The starting design was a 66-residue minibinder with two helices, the first of which lay across a largely helical surface of its target, an RNA polymerase sigma factor from an Oscillospiraceae bacterium. All structures and outcomes described here were computed, and no affinity was measured.

Target sequence: MVNNENLKHLIFRIQENDRQALSELYSEMKTSVYSLALVYTKSDFDAEDIMQNTFLRVWSAAPSFSGKNAKSWIMMIARNMSLDWIRSSKKRTDLDENIPSEDCFEKITASETVKALFKHLKEEEREIVLMYSQGFTHAEIAEITGRPRPTVIWKYNNALKKLKKISGGDNVD

Starting design: MRRKRREIMALGFVLQILSLILSILSSGGSSPKSKDEYERAKKNLEKYQREYRRLAREEEEEEEEE

Modelled complex:
């Protein structure tokens, strides 16, 4: 579990222009940030771009960090950038449904488990399940997503039911 | 280089999802089918973990050799 107190101290060092602290923060959070962006973009290129830009924003926004919930703060930045990407791409996305090239996203969904996640869960269910797997509490996920905690819990439980059904082979004939 | 870094990140995503599924399966039915599914998922997770560690080690070595 990534320690909020350690991340908080790294952000304070970033406020003092300590580039090593940014590198350490990146190493601690890169997989979580990338994974969230990937759930939204379904593109490893765009997810990596969002990830890099998230840490640039962390660098520039560090003076405004409140000192509370460092993990959540970083993830809120990542989520906001992912949503901005969605908004922009919706204006252009109608042109490009089939990309046959070397997109790592198709290799990732070669995993039956990952394929099932994208096939059977709604977007908001995917982000909740992902953040829970990363060690965030339902309260933290509620804060990050701006949803009431009971809603987060309910959607999480629904998502687990869907995933358990697929794993258990409990089907209608 | 950059492709390898992206591949490492993509494997990290797969590991997060596979770990979650294994946790779900371990809360688990008592049926023989559920046990087979758990063991299969566990082997799959271990396969991706080994690949992740291999690529991460290679990336670290390349940075050190300048």
């Amino acid at each position: 579990m990534v320690n909020n107190e350690n991340l908080k101290h790294l952000i304070f060092r970033i406020q003092e222009n300590d580039r090593q602290a940014l590198s350490e923060l990146y190493s601690e959070m890169k997989t979580s940030v990338y994974s969230l962006a990937l759930v939204y973009t379904k593109s490893d290129f765009d997810a990596e771009d969002i990830m890099q830009n998230t840490f640039l924003r962390v660098w520039s926004a560090a003076p405004s960090f409140s000192g509370k919930n460092a993990k959540s703060w970083i993830m809120m930045i990542a989520r906001n950038m992912s949503l901005d990407w969605i908004r922009s791409s919706k204006k252009r996305t109608d042109l490009d449904e089939n990309i046959p090239s070397e997109d790592c996203f198709e290799k990732i969904t070669a995993s039956e488990t990952v394929k099932a996640l994208f096939k059977h869960l709604k977007e908001e269910e995917r982000e909740i399940v992902l953040m829970y797997s990363q060690g965030f509490t339902h309260a933290e996920i509620a804060e990050i997503t701006g949803r009431p905690r009971p809603t987060v819990i309910w959607k999480y439980n629904n998502a687990l039911k869907k995933l358990k059904k697929i794993s258990g082979g409990d089907n209608v004939d | 280089m950059r492709r390898k870094r992206r591949e490492i990140m993509a494997l990290g995503f797969v590991l997060q999802i596979l770990s979650l599924i294994l946790s779900i399966l371990s809360s688990g039915g008592s049926s023989p089918k559920s046990k087979d599914e758990y063991e299969r998922a566990k082997k799959n997770l271990e396969k991706y973990q080994r690949e992740y560690r291999r690529l991460a080690r290679e990336e670290e070595e390349e940075e050190e050799e300048e």

At the centre of binder helix 1, Phe13 and Ile17 faced a hydrophobic patch that included target Leu38, Val114, Phe118 and Leu130, while binder Gln16 hydrogen-bonded to target Ser35 and Gln134. At one end, binder Arg6 formed a salt bridge with target Asp44; at the other, binder Ile21 and Ile24 met target Leu163. Each design was made from, and compared with, the best binder so far, called the template.

Design 1, p.Asn44Glu + p.Gln49Glu + p.Glu59Leu, gave stronger predicted binding. On binder helix 2, Asn44 had lacked a lasting contact, whereas Glu44 hydrogen-bonded to target Ser111, Thr113 and the Glu112 backbone. A carboxylate suits the hydroxyls and exposed amides at the start of a helix, making this the likeliest contributor, although it was not isolated. Neither other position engaged the target steadily. This design became the template.

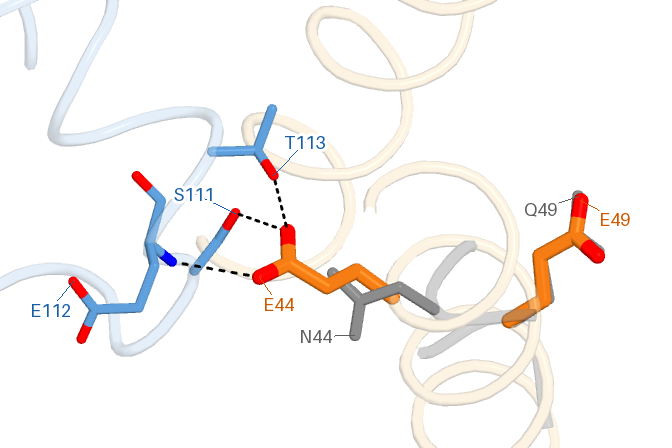
The p.Asn44Glu + p.Gln49Glu edits with target Ser111, Glu112 and Thr113; old side chains are gray, new ones orange and target residues blue. Dashes in these pictures mark polar contacts in a single prediction; the text follows the consensus of the predictions, so the two can differ.

In design 2, p.Arg5Glu + p.Gly12Tyr + p.Ala41Gly + p.Glu44Gln, predicted binding was much weaker. The binder could not be placed reliably, leaving the cause uncertain. Binder Gln44 lacked the charge that had faced target Ser111 and Thr113, and a tyrosine may have been too large where binder Gly12 had grazed target Thr31.

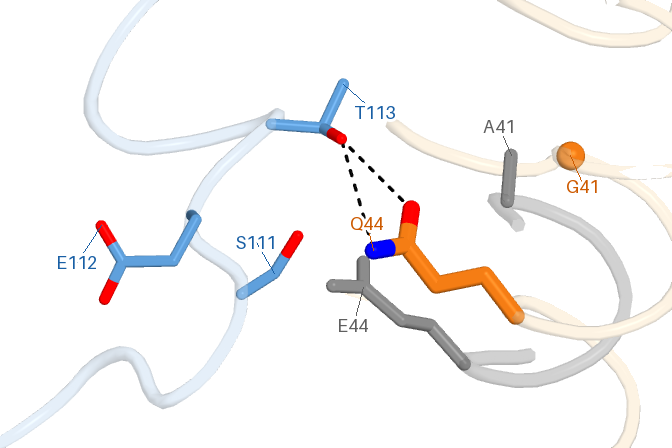
The p.Ala41Gly + p.Glu44Gln edits with target Ser111, Glu112 and Thr113.

Design 3, p.Ile17Asn + p.Leu20Tyr + p.Glu44Arg, was expected to reduce affinity sharply. No dependable complex emerged. Binder Ile17 had rested against target Val114, Phe118 and Leu130, probably a poor setting for a polar amide, but enlarging binder residue 20 or reversing the charge at 44 could also have mattered.

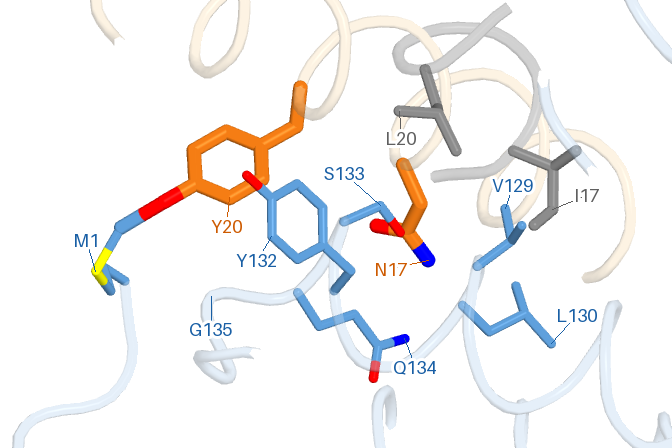
The p.Ile17Asn + p.Leu20Tyr edits with target Val129, Leu130, Tyr132 and Ser133.

With p.Arg6Val + p.Met9Val, design 4 had far weaker predicted binding, and its placement was uncertain. In the template, binder Arg6 paired with target Glu48, and binder Met9 reached target Tyr34 and Met51. Short, uncharged valines presumably replaced neither the salt bridge nor that reach.

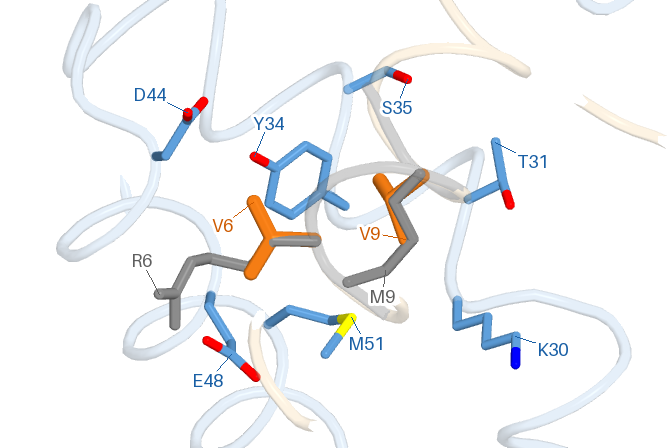
The p.Arg6Val + p.Met9Val edits, overlaid on the template pose, with target Tyr34, Asp44, Glu48 and Met51.

Design 5 combined p.Phe13Gln + p.Leu18Asn + p.Tyr48Asn and greatly weakened predicted binding. No reliable arrangement was found. The edits removed the binder's ring from the patch around target Leu38, Phe105 and Phe118, its leucine from target Thr113 and Val114, and its tyrosine from target Ser111. Lost nonpolar packing was a plausible shared cause.

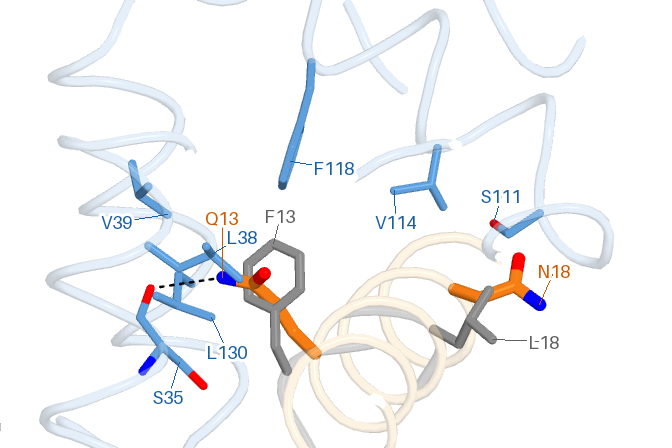
The p.Phe13Gln + p.Leu18Asn edits with target Leu38, Val114, Phe118 and Leu130.

For design 6, p.Met9Thr + p.Val14Ile + p.Leu20Thr + p.Ile24Leu, expected affinity fell steeply. Its contacts could not be assigned. The threonines shortened binder side chains that had met target Tyr34, Met51 and Ser133, and leucine may have fitted differently against target Leu160 and Leu163.

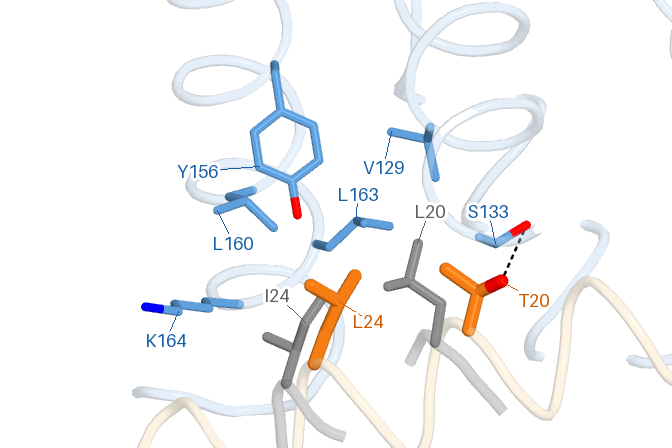
The p.Leu20Thr + p.Ile24Leu edits with target Ser133, Leu160, Leu163 and Lys164.

Design 7, p.Met9Asp + p.Gln16Asp, was predicted to bind much more weakly and had no well-defined position. Binder Met9 had lain against target Tyr34 and Met51, and binder Gln16 had hydrogen-bonded to target Gln134. Burying a short, charged side chain at either site was probably costly.

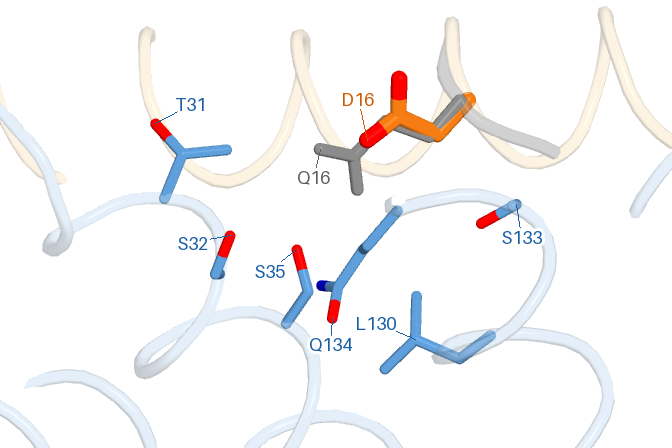
The p.Gln16Asp edit, overlaid on the template pose, with target Ser35, Ser133 and Gln134.

The edits of design 8, p.Arg5Leu + p.Leu18Phe + p.Lys33Arg, markedly reduced expected affinity. Binder Leu18 had fitted against target Thr113 and Val114, where a rigid ring may have lacked room. Without a trustworthy complex, the other edits could not be excluded.

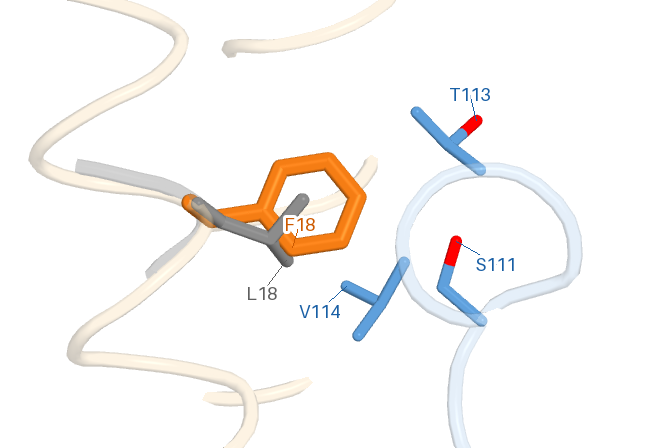
The p.Leu18Phe edit with target Ser111, Thr113 and Val114.

In design 9, p.Leu20Gln + p.Tyr48Met, predicted binding was far weaker, and the binding geometry was unresolved. Methionine lacks the hydroxyl of binder Tyr48, which had hydrogen-bonded to the target Ser111 backbone, and glutamine made the side chain facing target Ser133 polar. Either change might have been responsible.

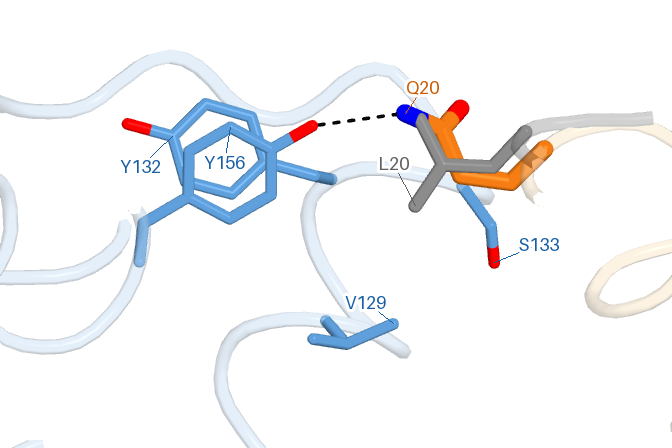
The p.Leu20Gln edit with target Val129, Tyr132, Ser133 and Tyr156.

Design 10, p.Lys33Ile + p.Glu44Leu, was expected to reduce affinity greatly and could not be positioned with confidence. Binder Lys33 had touched target Gly168, but the likelier liability was binder Leu44, whose side chain cannot hydrogen-bond to target Ser111 or Thr113.

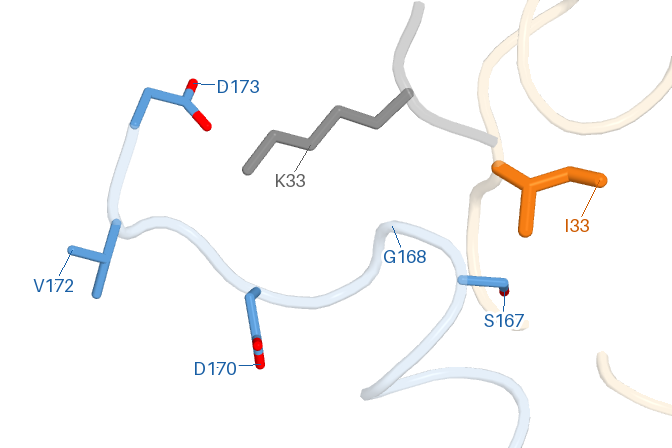
The p.Lys33Ile edit, overlaid on the template pose, with target Ser167, Gly168 and Asp170.

With p.Ile17Ser + p.Leu25Ile, design 11 showed much weaker predicted binding. Binder Ser17 still met target Val114 but no longer reached Phe118 or Leu130, while binder Ile25 preserved the contact with target Ser167. Binder Glu44 also lost its packing against target Ser111. This pattern suggested that a small polar residue left the hydrophobic patch underfilled.

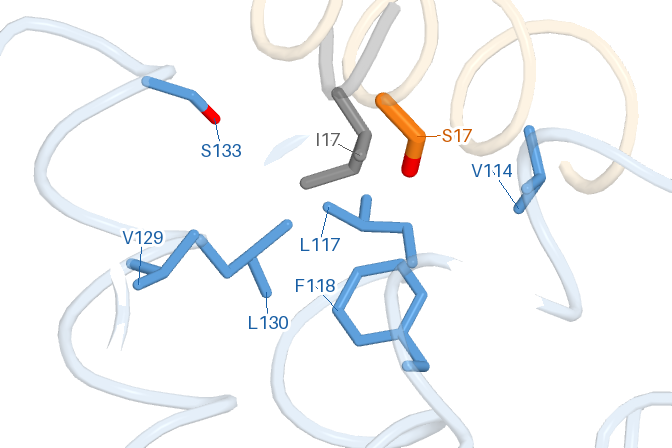
The p.Ile17Ser edit with target Val114, Phe118 and Leu130.

Design 12 carried p.Met9Tyr + p.Ile17Met + p.Leu20Gly, and expected affinity dropped sharply. Binder Tyr9 gained a hydrogen bond to target Tyr26, and binder Met17 kept the isoleucine's partners while adding target Val129. Binder Gly20, however, only brushed target Ser133. Lost packing and glycine's low helix propensity may have outweighed the new contacts.

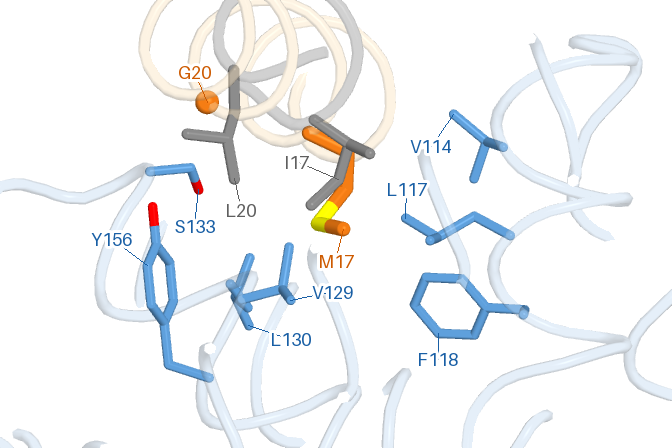
The p.Ile17Met + p.Leu20Gly edits with target Phe118, Val129, Leu130 and Ser133.

For design 13, p.Ile17Phe + p.Arg40Pro, computed binding was far weaker, with no credible complex. Phenylalanine may have crowded target Val114, Phe118 and Leu130, or proline may have distorted binder helix 2 where Arg40 had skimmed target Thr113.

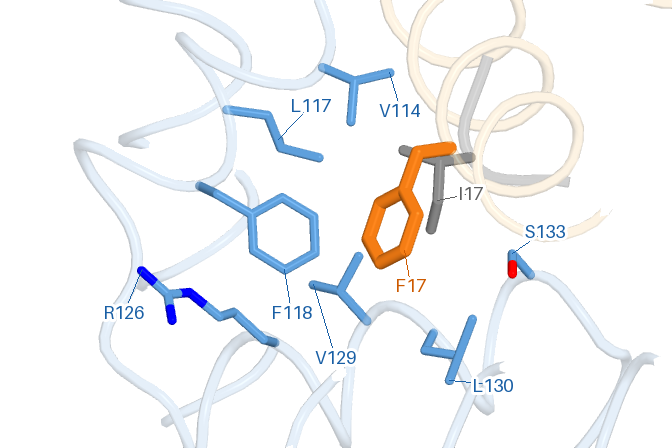
The p.Ile17Phe edit with target Val114, Leu117, Phe118 and Leu130.

Design 14, p.Gln16Pro + p.Gly28Ser, was expected to enhance affinity. Binder residue 16 exchanged its hydrogen bond to target Gln134 for packing against Ser133, and Ser28, in the binder loop, lightly touched target Lys164. Binder Leu20 gained target Tyr132, while binder Arg6 and Met9 lost packing against target Glu48 and Met51, respectively. Proline usually disrupts helices but here may have reseated helix 1 favorably, although the two edits were not separated. Both entered the template.

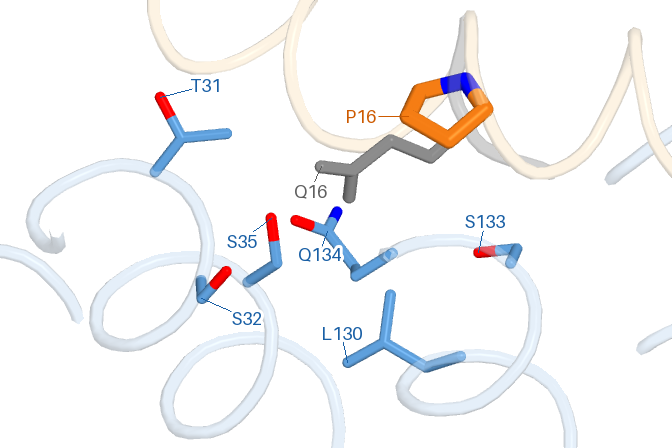
The p.Gln16Pro edit with target Ser35, Ser133 and Gln134.

In design 15, p.Met9Leu + p.Val14Asn + p.Arg40Lys, predicted binding was weaker. Binder Leu9 added target Met51, and binder Asn14 hydrogen-bonded to the backbone of target Thr109 and Ser111, a loop that valine had only grazed. Binder Lys40 made little contact, and binder Glu44 lost packing against target Ser111. The new bonds perhaps failed to repay the cost of desolvating asparagine.

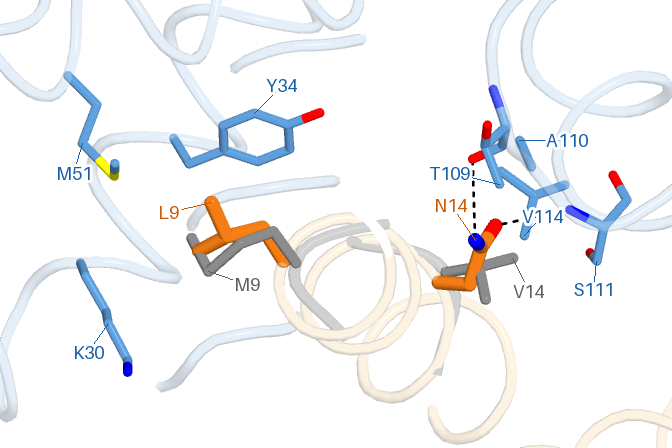
The p.Met9Leu + p.Val14Asn edits with target Tyr34, Met51, Thr109 and Ser111.

Design 16, limited to p.Met9Leu + p.Val14Asn, also reduced expected affinity, so the loss did not require p.Arg40Lys. Binder Leu9 again reached target Met51, and binder Asn14 met target Ala110 and bonded to the Ser111 backbone. These added contacts did not explain the decline.

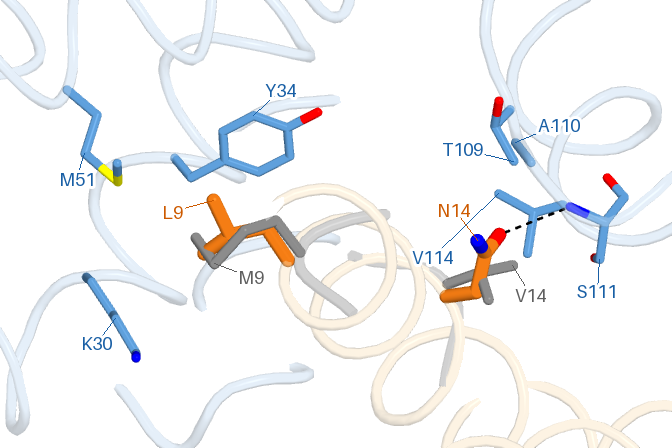
The p.Met9Leu + p.Val14Asn edits with target Lys30, Met51, Ala110 and Ser111.

Design 17, p.Leu18Gln + p.Glu44Leu, gave much weaker predicted binding. Binder residue 18 traded packing against target Thr113 and Val114 for a hydrogen bond to Ser111. Binder Leu44 still touched target Ser111 but made none of the glutamate's hydrogen bonds. Exchanging the polar and nonpolar roles of these positions apparently mismatched this target segment.

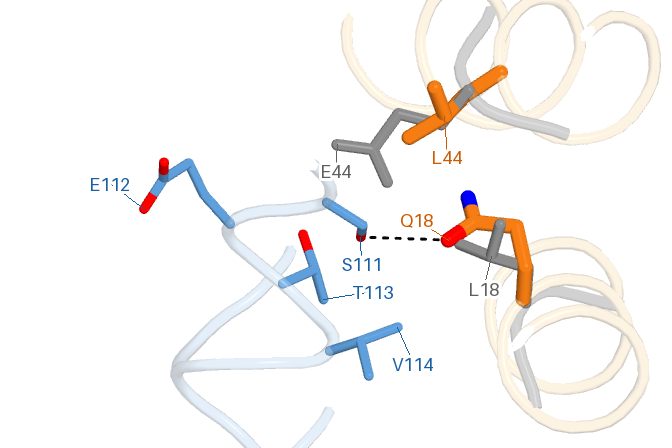
The p.Leu18Gln + p.Glu44Leu edits with target Ser111, Glu112, Thr113 and Val114.

With p.Ala10Met + p.Ile17Tyr + p.Leu25Arg + p.Glu44Ala, design 18 was predicted to bind far more weakly, and its orientation was uncertain. Binder Ala44 lacked the carboxylate that had engaged target Ser111 and Thr113, and bulkier binder residues 10 and 17 may have crowded the surface around target Tyr34 and Phe118.

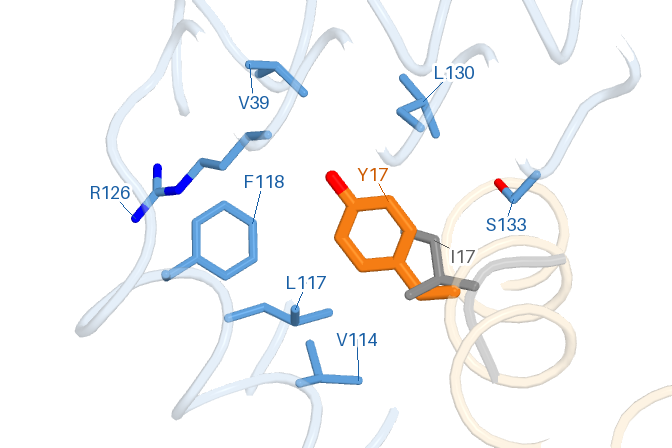
The p.Ile17Tyr edit with target Val114, Phe118 and Leu130.

Design 19, p.Met9Leu + p.Ser23Gln + p.Ile24Val + p.Glu37Ala, strengthened predicted binding and became the template. Binder Leu9 added target Met51 to Lys30 and Tyr34, and binder Val24 added target Lys164 to Leu160 and Leu163. Binder Ala37 stayed against target Ser167, while binder Gln23 had no persistent partner. Better packing toward both ends of helix 1 was plausible, though no edit was isolated. The presence of Leu9 here suggested that Asn14 had been the binder's liability in designs 15 and 16.

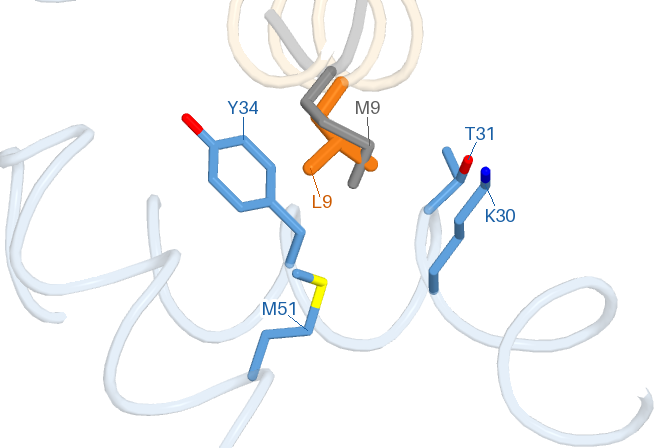
The p.Met9Leu edit with target Lys30, Thr31, Tyr34 and Met51.

Design 19, which retained the edits of designs 1 and 14, was the best overall, with a confidently modelled interface and far stronger predicted binding than the starting design.

Final design: MRRKRREILALGFVLPILSLILQVLSSSGSSPKSKDAYERAKKELEKYEREYRRLARELEEEEEEE

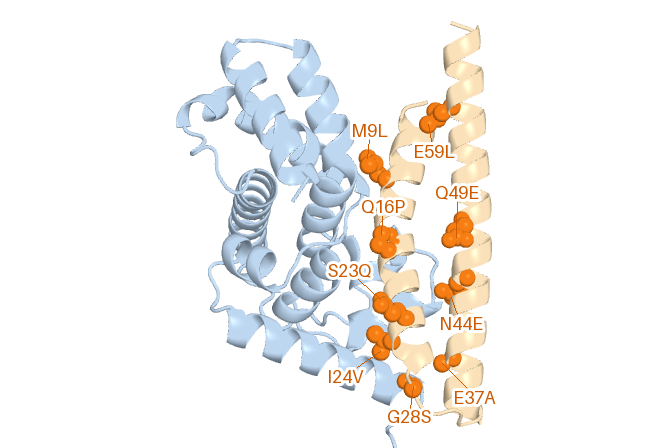
The final complex, with the target pale blue, the binder pale orange and side chains that differ from the start as orange spheres.

The predictions favored a hydrophobic face on binder helix 1, centred on aromatic Phe13 and aliphatic Ile17 against target Phe118 and Leu130. Binder leucines at 9, 18 and 20 covered target Tyr34, Val114 and Ser133, respectively, and binder Ile21 and Val24 covered target Leu163. Proline was accommodated at binder position 16. At the margins, the favored binder residues were basic Arg6 beside target Asp44 and Glu48, and hydrogen-bonding Glu44 and Tyr48 around target Ser111.

The predictions disfavored designs with polar replacements at binder positions 13, 14, 17, 18 or 20, aromatic rings at 17 or 18, valine, threonine or aspartate at 9, glycine at 20, or any tested replacement of Glu44. Because edits always came in combination, these preferences remained inferences. Added contacts alone did not ensure stronger predicted binding.